# Editing a nanobody against bacterial acylphosphatase

Target, bacterial acylphosphatase: MEIVRKHIRFTGMVQGVGFRYKSSYVARSLGITGWVRNNADDSVEMEAQGTEEQIYRLLKMLNKDSYIRIDKIETDKLPVENAERSFRIIGY

Starting nanobody, numbered sequentially: EVQLVESGGGLVQPGRSLTLSCAASGFTVSRRIMGWYRQAPGKQRELVAAILVSYTYYADSVKGRFTISRDNAKNSIYLQMNSLRPEDTALYYCAAVLSGSDYDYWGQGTQVTVSS

Backbone model:
Amino acid sequence: MEIVRKHIRFTGMVQGVGFRYKSSYVARSLGITGWVRNNADDSVEMEAQGTEEQIYRLLKMLNKDSYIRIDKIETDKLPVENAERSFRIIGY
Amino acid sequence: EVQLVESGGGLVQPGRSLTLSCAASGFTVSRRIMGWYRQAPGKQRELVAAILVSYTYYADSVKGRFTISRDNAKNSIYLQMNSLRPEDTALYYCAAVLSGSDYDYWGQGTQVTVSS
């Protein structure tokens, strides 16, 4: 399975609902590296590195939460960062 | 009463295209996690494609050949299958995540057979 890196921006009820904490917890359990942060425009921004299936599973877990409502997902492919070993909450 | 009804299966020659449809009732498909699974004889059911809001996922074996889409007005999802191969032969299921953390509603399936 090929490792990919994606920039992902989430819009909806995504701040103040445990999104970043859940992202970090689930990403670490799946072996996804990268980071997540809140943006000033109420969106959440993430870089996630793993297999396509791992990233899909992360998004599925986030979307099933009763407090999180994702209205829009925007993605872009990024170059892989070979030395990255963690998934971190940055900013807030 | 939640229902998922697949259609569009059939017998086709290798290299041809087929479009599967899944009409949903009892819920709206918008922003739902919806997917297409397939099961060939003697094999485990496998996820082929999924759609979550605007995000799409494809299994490696179909990436570049299959496209999942959603039509909120018709309350339906579709699977466009191009460049079909004999190994795509399977019973294809529409599935949804409605009340839990995983796919909990399933259609009865539509058969796709790819052979000369």
């Amino acid at each position: 399975m090929e490792i990919v890196r994606k920039h992902i921006r989430f819009t909806g009820m995504v701040q103040g609902v445990g999104f970043r904490y859940k992202s970090s917890y689930v990403a670490r359990s799946l072996g996804i590296t990268g980071w997540v942060r809140n943006n000033a425009d109420d969106s959440v921004e993430m870089e996630a590195q793993g297999t396509e299936e791992q990233i899909y599973r992360l998004l599925k877990m986030l979307n099933k939460d009763s407090y999180i409502r994702i209205d829009k997902i925007e993605t872009d492919k990024l170059p892989v960062e070979n030395a990255e070993r963690s998934f971190r909450i940055i900013g807030y | 009463e939640v229902q998922l009804v697949e259609s569009g299966g059939g017998l086709v020659q290798p290299g041809r295209s087929l479009t599967l449809s899944c009409a949903a009732s009892g819920f709206t498909v918008s922003r739902r996690i919806m997917g297409w699974y397939r099961q060939a004889p003697g094999k485990q059911r496998e996820l082929v494609a999924a759609i979550l809001v605007s995000y799409t996922y494809y299994a490696d074996s179909v990436k570049g050949r299959f496209t999942i889409s959603r039509d909120n007005a018709k309350n339906s999802i579709y699977l466009q299958m191009n460049s079909l191969r004999p190994e795509d032969t399977a019973l294809y299921y529409c599935a949804a995540v409605l009340s839990g953390s995983d796919y909990d509603y399933w259609g009865q399936g539509t058969q796709v057979t790819v052979s000369s």

All structures and changes in binding described here come from computer prediction, not laboratory measurement.

## Contacts across the three binding loops

Trial 1. What happens on changing the binder's serine 30 to arginine and serine 101 to valine? Ser30 has no stable contact, and Ser101 grazes the target's Lys60 and Lys64.

Result: The ranking hardly moves, so the starting design remains the baseline. Arg30 finds no partner. Val101 gains a backbone hydrogen bond to target Lys60 and meets Met61 and Lys64, but binder Asp102 loses its salt bridge to Lys60, perhaps cancelling the gain.

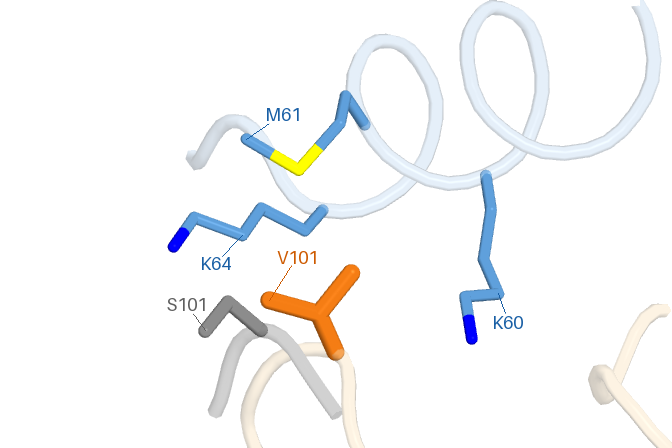
Serine 101 to valine near Lys60, Met61 and Lys64, with the old side chain gray, the new orange and target residues blue. Here and below, any dashes link polar atoms that lie close in one sampled model; some don't hold up in repeat predictions, and the text doesn't count them.

Trial 2. What about tyrosine 57 to glutamate with tyrosine 103 to phenylalanine? Tyr57 lies against target Glu52, Glu53 and Tyr56, while Tyr103 hydrogen-bonds to Tyr56.

Result: The pair ranks far worse, with no reliable placement on the target. Repulsion between Glu57 and the target's glutamates is plausible, though neither edit is isolated.

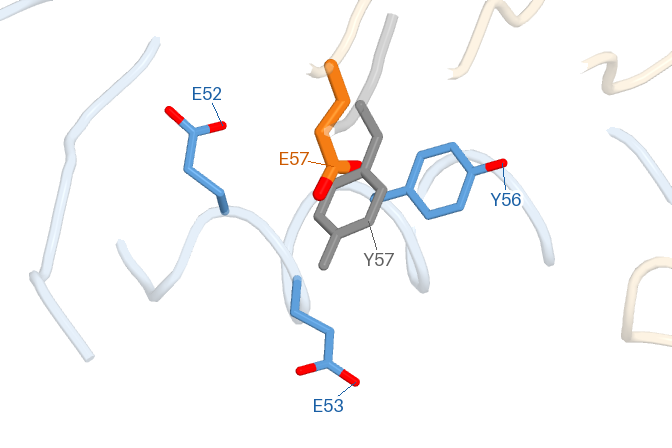
Tyrosine 57 to glutamate, beside target Glu52, Glu53 and Tyr56.

Trial 3. Binder Ser54 hydrogen-bonds to the backbone of target Ile73. How does serine 54 to methionine fare?

Result: It comes out behind. Met54 only brushes Ile73, and losing the bonding hydroxyl is the likely cost.

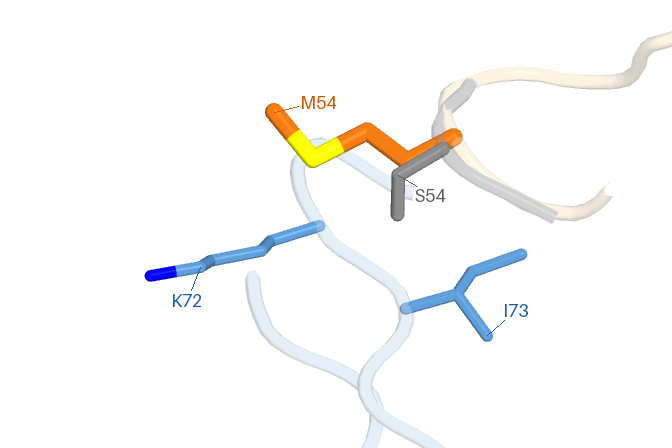
Serine 54 to methionine, beside target Lys72 and Ile73.

Trial 4. Binder Leu52 rests on target Leu59 and Asn63. What does leucine 52 to tryptophan do?

Result: The design ranks worse. Trp52 also reaches target Ile70 and Ile73, but binder Val53 leaves Ile70 and Lys72, and binder Tyr55 loses its hydrogen bond to Lys6. The bulky ring may displace its neighbors.

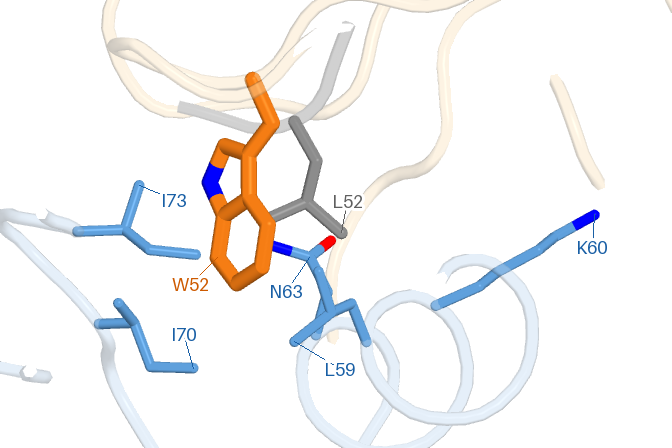
Leucine 52 to tryptophan, among target Leu59, Asn63, Ile70 and Ile73.

Trial 5. What follows from arginine 31 to serine with tyrosine 103 to phenylalanine? Arg31 forms a salt bridge with target Asp71, close to positively charged Arg69, and Tyr103 bonds to target Tyr56.

Result: This variant falls behind in the prediction. Ser31 holds no contact, and Phe103, lacking a hydroxyl, merely grazes Tyr56. Either edit could be responsible.

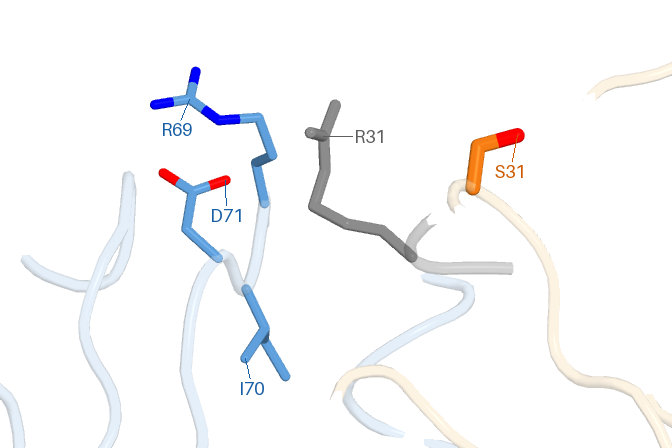
Arginine 31 to serine, beside target Arg69, Ile70 and Asp71.

## CDR3 and the target helix

Trial 6. How do serine 99 to alanine and serine 101 to valine fare together? Ser99 has no stable partner, and Ser101 skims target Lys60 and Lys64.

Result: They rank better and enter the baseline. Ala99 packs against Lys64, which Val101 only brushes. Binder Arg31 gains a backbone hydrogen bond to target Asn63, while the binder's Asp102 salt bridge and Tyr103 hydrogen bond disappear. The binder may settle differently against the helix, but neither edit earns sole credit.

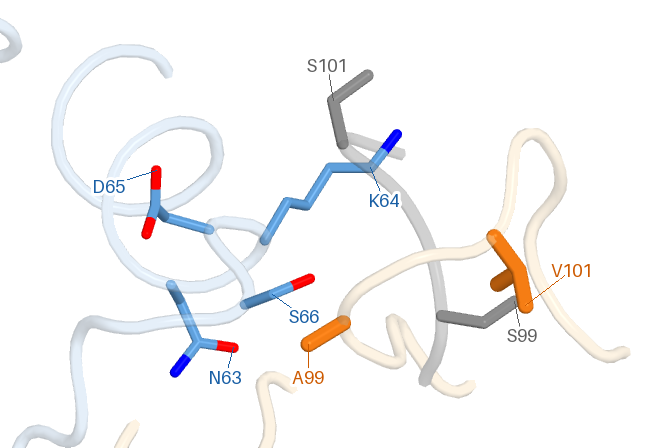
Serine 99 to alanine and serine 101 to valine near target Asn63 to Ser66, with the old binder laid onto the new pose.

Trial 7. With binder Ala99 against target Lys64, what does alanine 99 to phenylalanine do?

Result: It ranks worse. Phe99 makes no lasting contact, and binder Arg31 loses its backbone bond to target Asn63. The ring probably cannot fit where the methyl group sits.

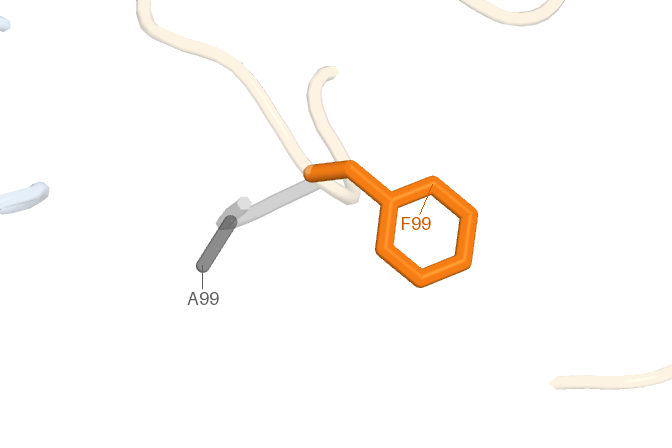
Alanine 99 to phenylalanine, with the old binder laid onto the new pose.

Trial 8. What about tyrosine 57 to isoleucine with alanine 99 to glutamate? Tyr57 covers target Glu52, Glu53 and Tyr56, and Ala99 meets target Lys64.

Result: The pair comes out far behind. Ile57 loses Glu53, while Glu99 still touches Lys64 without forming a salt bridge. These modest changes do not explain so large a drop.

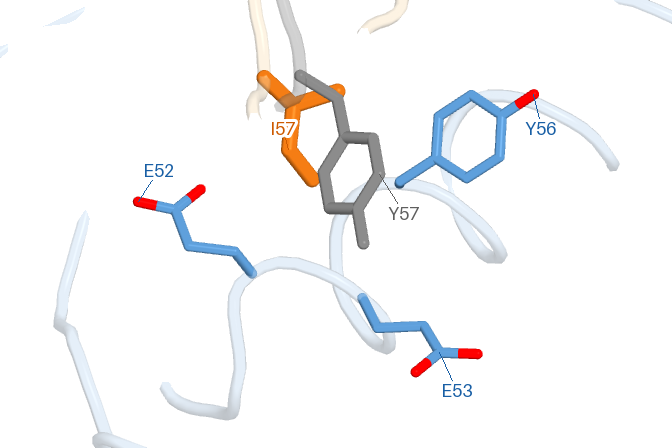
Tyrosine 57 to isoleucine, beside target Glu52, Glu53 and Tyr56.

## CDR2 between helix and strand

Trial 9. What comes of isoleucine 33 to glutamine with tyrosine 55 to serine? Ile33 contacts target Tyr56, Lys60 and Asn63, with a backbone bond to the last. Tyr55 hydrogen-bonds to target Lys6 and lies against Leu59, Ile73 and Thr75.

Result: The design ranks far worse, and no dependable complex emerges. Making both packing residues more polar probably strips away hydrophobic contact.

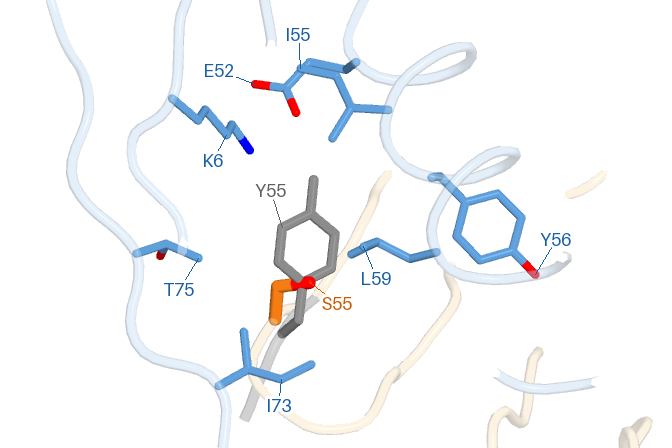
Tyrosine 55 to serine, laid onto the earlier pose near target Lys6, Leu59, Ile73 and Thr75.

Trial 10. How does tyrosine 57 to arginine fare, where the ring touches target Glu52, Glu53 and Tyr56?

Result: Arginine comes out behind, despite a salt bridge to Glu53. Binder Ile33 and Leu47 both lose target Tyr56, suggesting that the aromatic ring supports packing that a charge pair cannot replace.

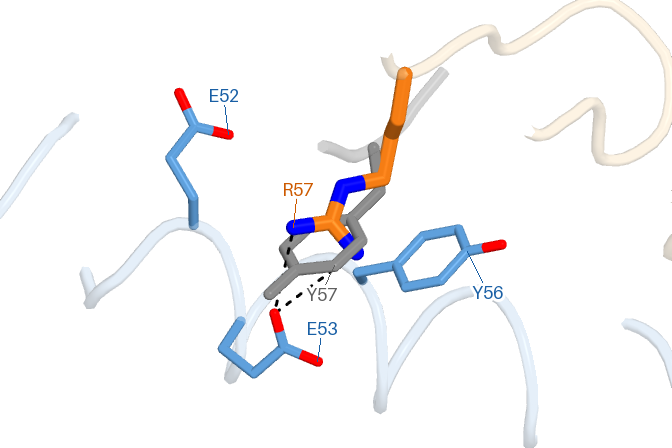
Tyrosine 57 to arginine, beside target Glu52, Glu53 and Tyr56.

Trial 11. Binder Tyr55 bonds to target Lys6 and touches Leu59, Ile73 and Thr75. What does tyrosine 55 to phenylalanine do?

Result: It ranks worse. Phe55 keeps Leu59 and Ile73 but trades Lys6 and Thr75 for target Ile55 and Tyr56. The hydroxyl seems to anchor the ring toward the strands.

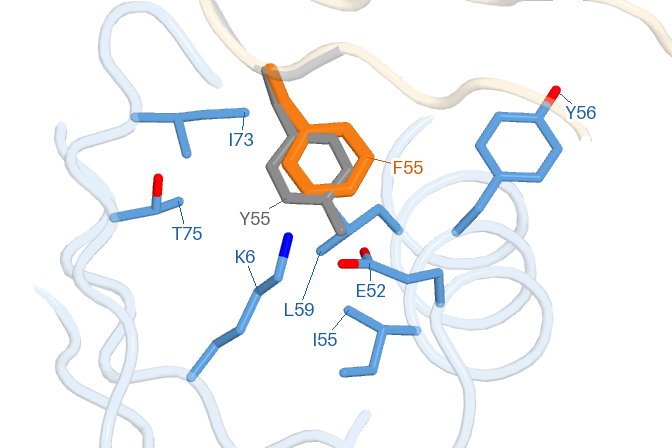
Tyrosine 55 to phenylalanine, among target Lys6, Ile55, Tyr56, Leu59 and Ile73.

Trial 12. What about leucine 52 to aspartate with tyrosine 55 to threonine? Leu52 now touches target Asn63 and Ile73, while Tyr55 spans target Lys6, Leu59, Ile73 and Thr75.

Result: The prediction puts this far behind and cannot place the binder with confidence. Burying a charge and removing the ring could both contribute.

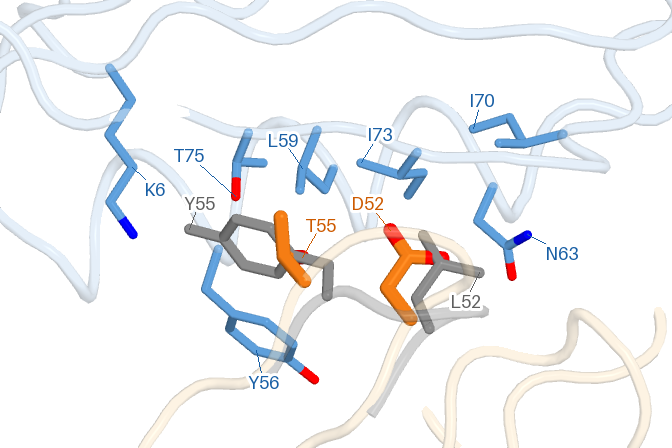
Leucine 52 to aspartate and tyrosine 55 to threonine, laid onto the earlier pose near target Lys6, Leu59, Asn63 and Ile73.

## CDR1 and CDR3 around the end of the helix

Trial 13. What does arginine 31 to asparagine do? Arg31 pairs with target Asp71, presses against Arg69 and makes a backbone bond to Asn63.

Result: It comes out ahead and becomes the baseline. Asn31 keeps only the backbone bond. Relief from repulsion by Arg69 may outweigh the lost salt bridge. The earlier serine also removes the charge, but it lacks this bond and comes with a second edit.

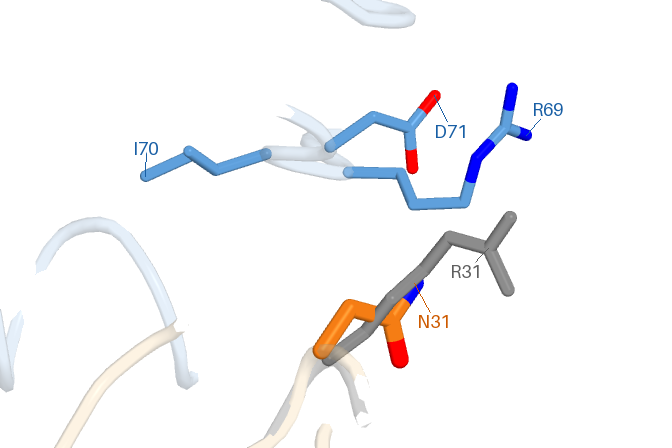
Arginine 31 to asparagine, beside target Arg69, Ile70 and Asp71.

Trial 14. How do aspartate 102 to glutamine and aspartate 104 to threonine fare? Asp102 grazes target Lys64, and Asp104 forms a salt bridge with target Lys60.

Result: Together they rank worse. Gln102 still grazes Lys64, Thr104 has no partner, and binder Arg32 and Ile33 each lose a hydrogen bond to target Asn63. The missing salt bridge is a plausible cause, though not tested alone.

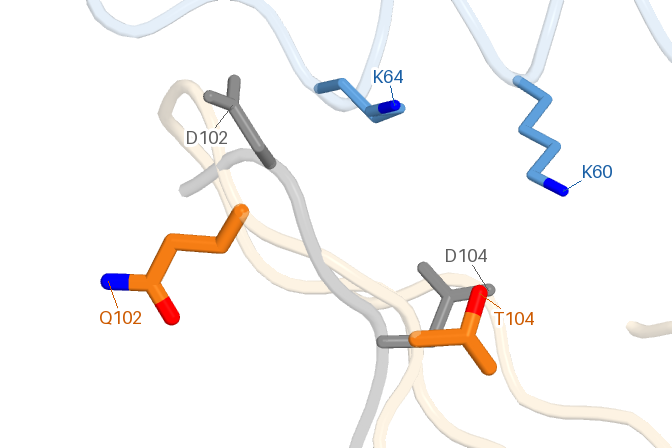
Aspartate 102 to glutamine and aspartate 104 to threonine, near target Lys60 and Lys64.

Trial 15. What follows from valine 29 to leucine with serine 30 to arginine? Neither old residue steadily touches the target.

Result: The pair ranks better and joins the baseline. Arg30 forms a salt bridge with target Asp71, while binder Asn31 meets target Arg69 and hydrogen-bonds to Asp71 and the Ile70 backbone. Since Arg30 has no partner in trial 1, it may depend on Leu29, itself out of contact, or on the intervening edits.

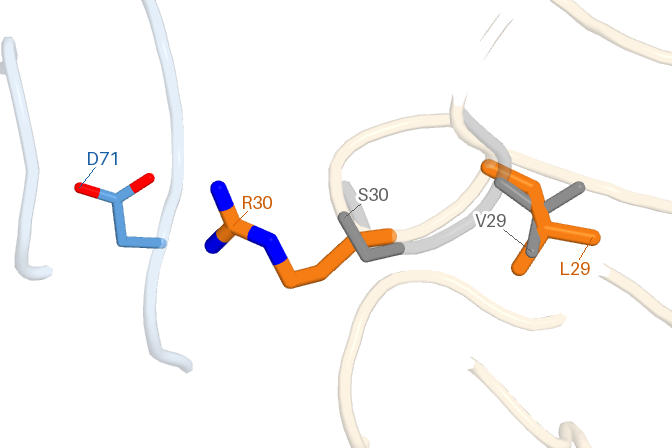
Valine 29 to leucine and serine 30 to arginine, with target Asp71.

Trial 16. Binder Arg32 hydrogen-bonds to both the backbone and side chain of target Asn63. What about arginine 32 to tyrosine?

Result: It ranks far worse. Tyr32 scarcely reaches Asn63, and binder Asn31 and Ile33 lose hydrogen bonds too. A rigid ring probably cannot replace arginine's flexible reach and multiple donors in this network.

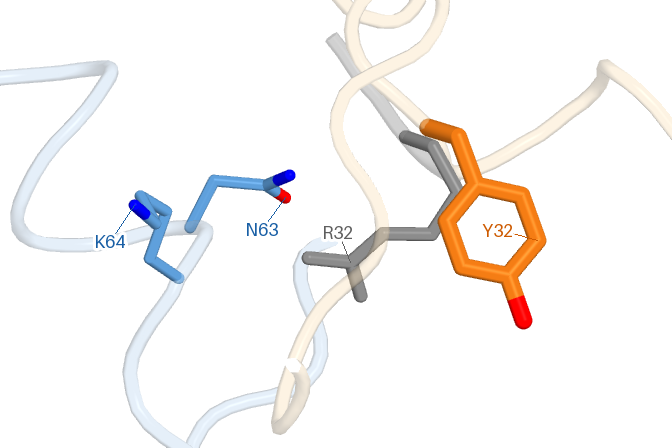
Arginine 32 to tyrosine, beside target Asn63 and Lys64.

Trial 17. Binder Val97 sits against target Lys60 and Lys64. What does valine 97 to leucine do?

Result: Leucine comes out behind. It keeps only Lys60, binder Asp104 loses its salt bridge, and binder Arg32 and Ile33 lose bonds to target Asn63. The longer side chain may wedge the surfaces apart.

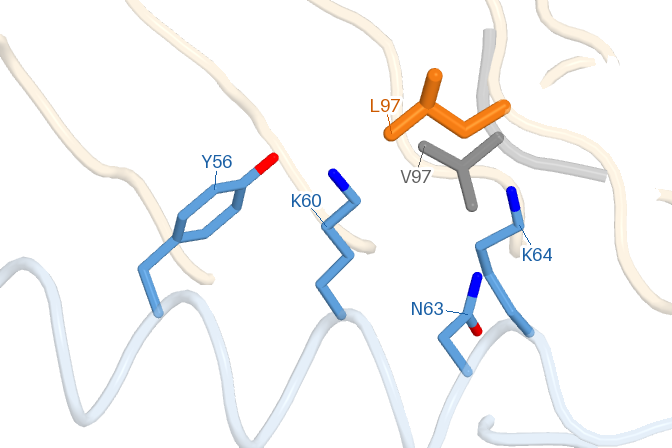
Valine 97 to leucine, among target Tyr56, Lys60, Asn63 and Lys64.

## The whole interface

The best design, from trial 15, ranks far better than the start. It carries Leu29, Arg30, Asn31, Ala99 and Val101, and its interface is confidently predicted.

Final sequence: EVQLVESGGGLVQPGRSLTLSCAASGFTLRNRIMGWYRQAPGKQRELVAAILVSYTYYADSVKGRFTISRDNAKNSIYLQMNSLRPEDTALYYCAAVLAGVDYDYWGQGTQVTVSS

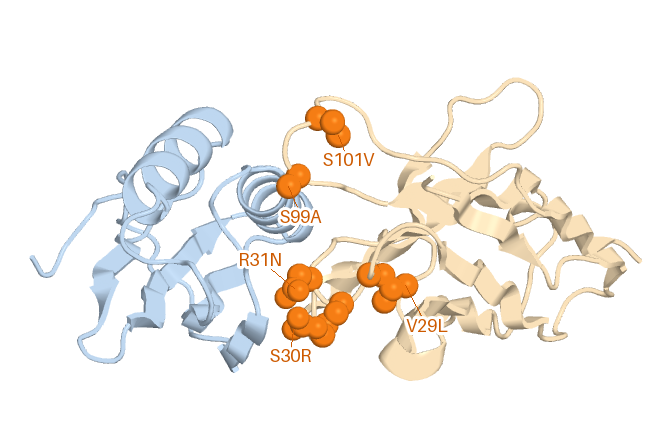
The final complex, with the target pale blue, the binder pale orange and changed side chains as orange spheres.

The predictions favor a binder that covers the target's helix and neighboring strand with hydrophobic and aromatic side chains. In the binder, Ile33, Leu47, Ala50 and Tyr57 surround target Tyr56, while Leu52, Val53 and Tyr55 cover target Ile73. Hydroxyls on binder Ser54 and Tyr55 secure this patch through the target's Ile73 backbone and Lys6.

Beside it, they favor a polar network: binder Arg30 and neutral Asn31 at target Asp71, binder Arg32 at target Asn63, and probably binder Asp104 at target Lys60. Binder positions 97 and 99 do best with compact side chains.

The predictions disfavor extra bulk at binder positions 52, 54, 97 and 99, and replacing Arg32, Tyr55 or Tyr57. An added contact or salt bridge tends not to pay when it disturbs its neighbors.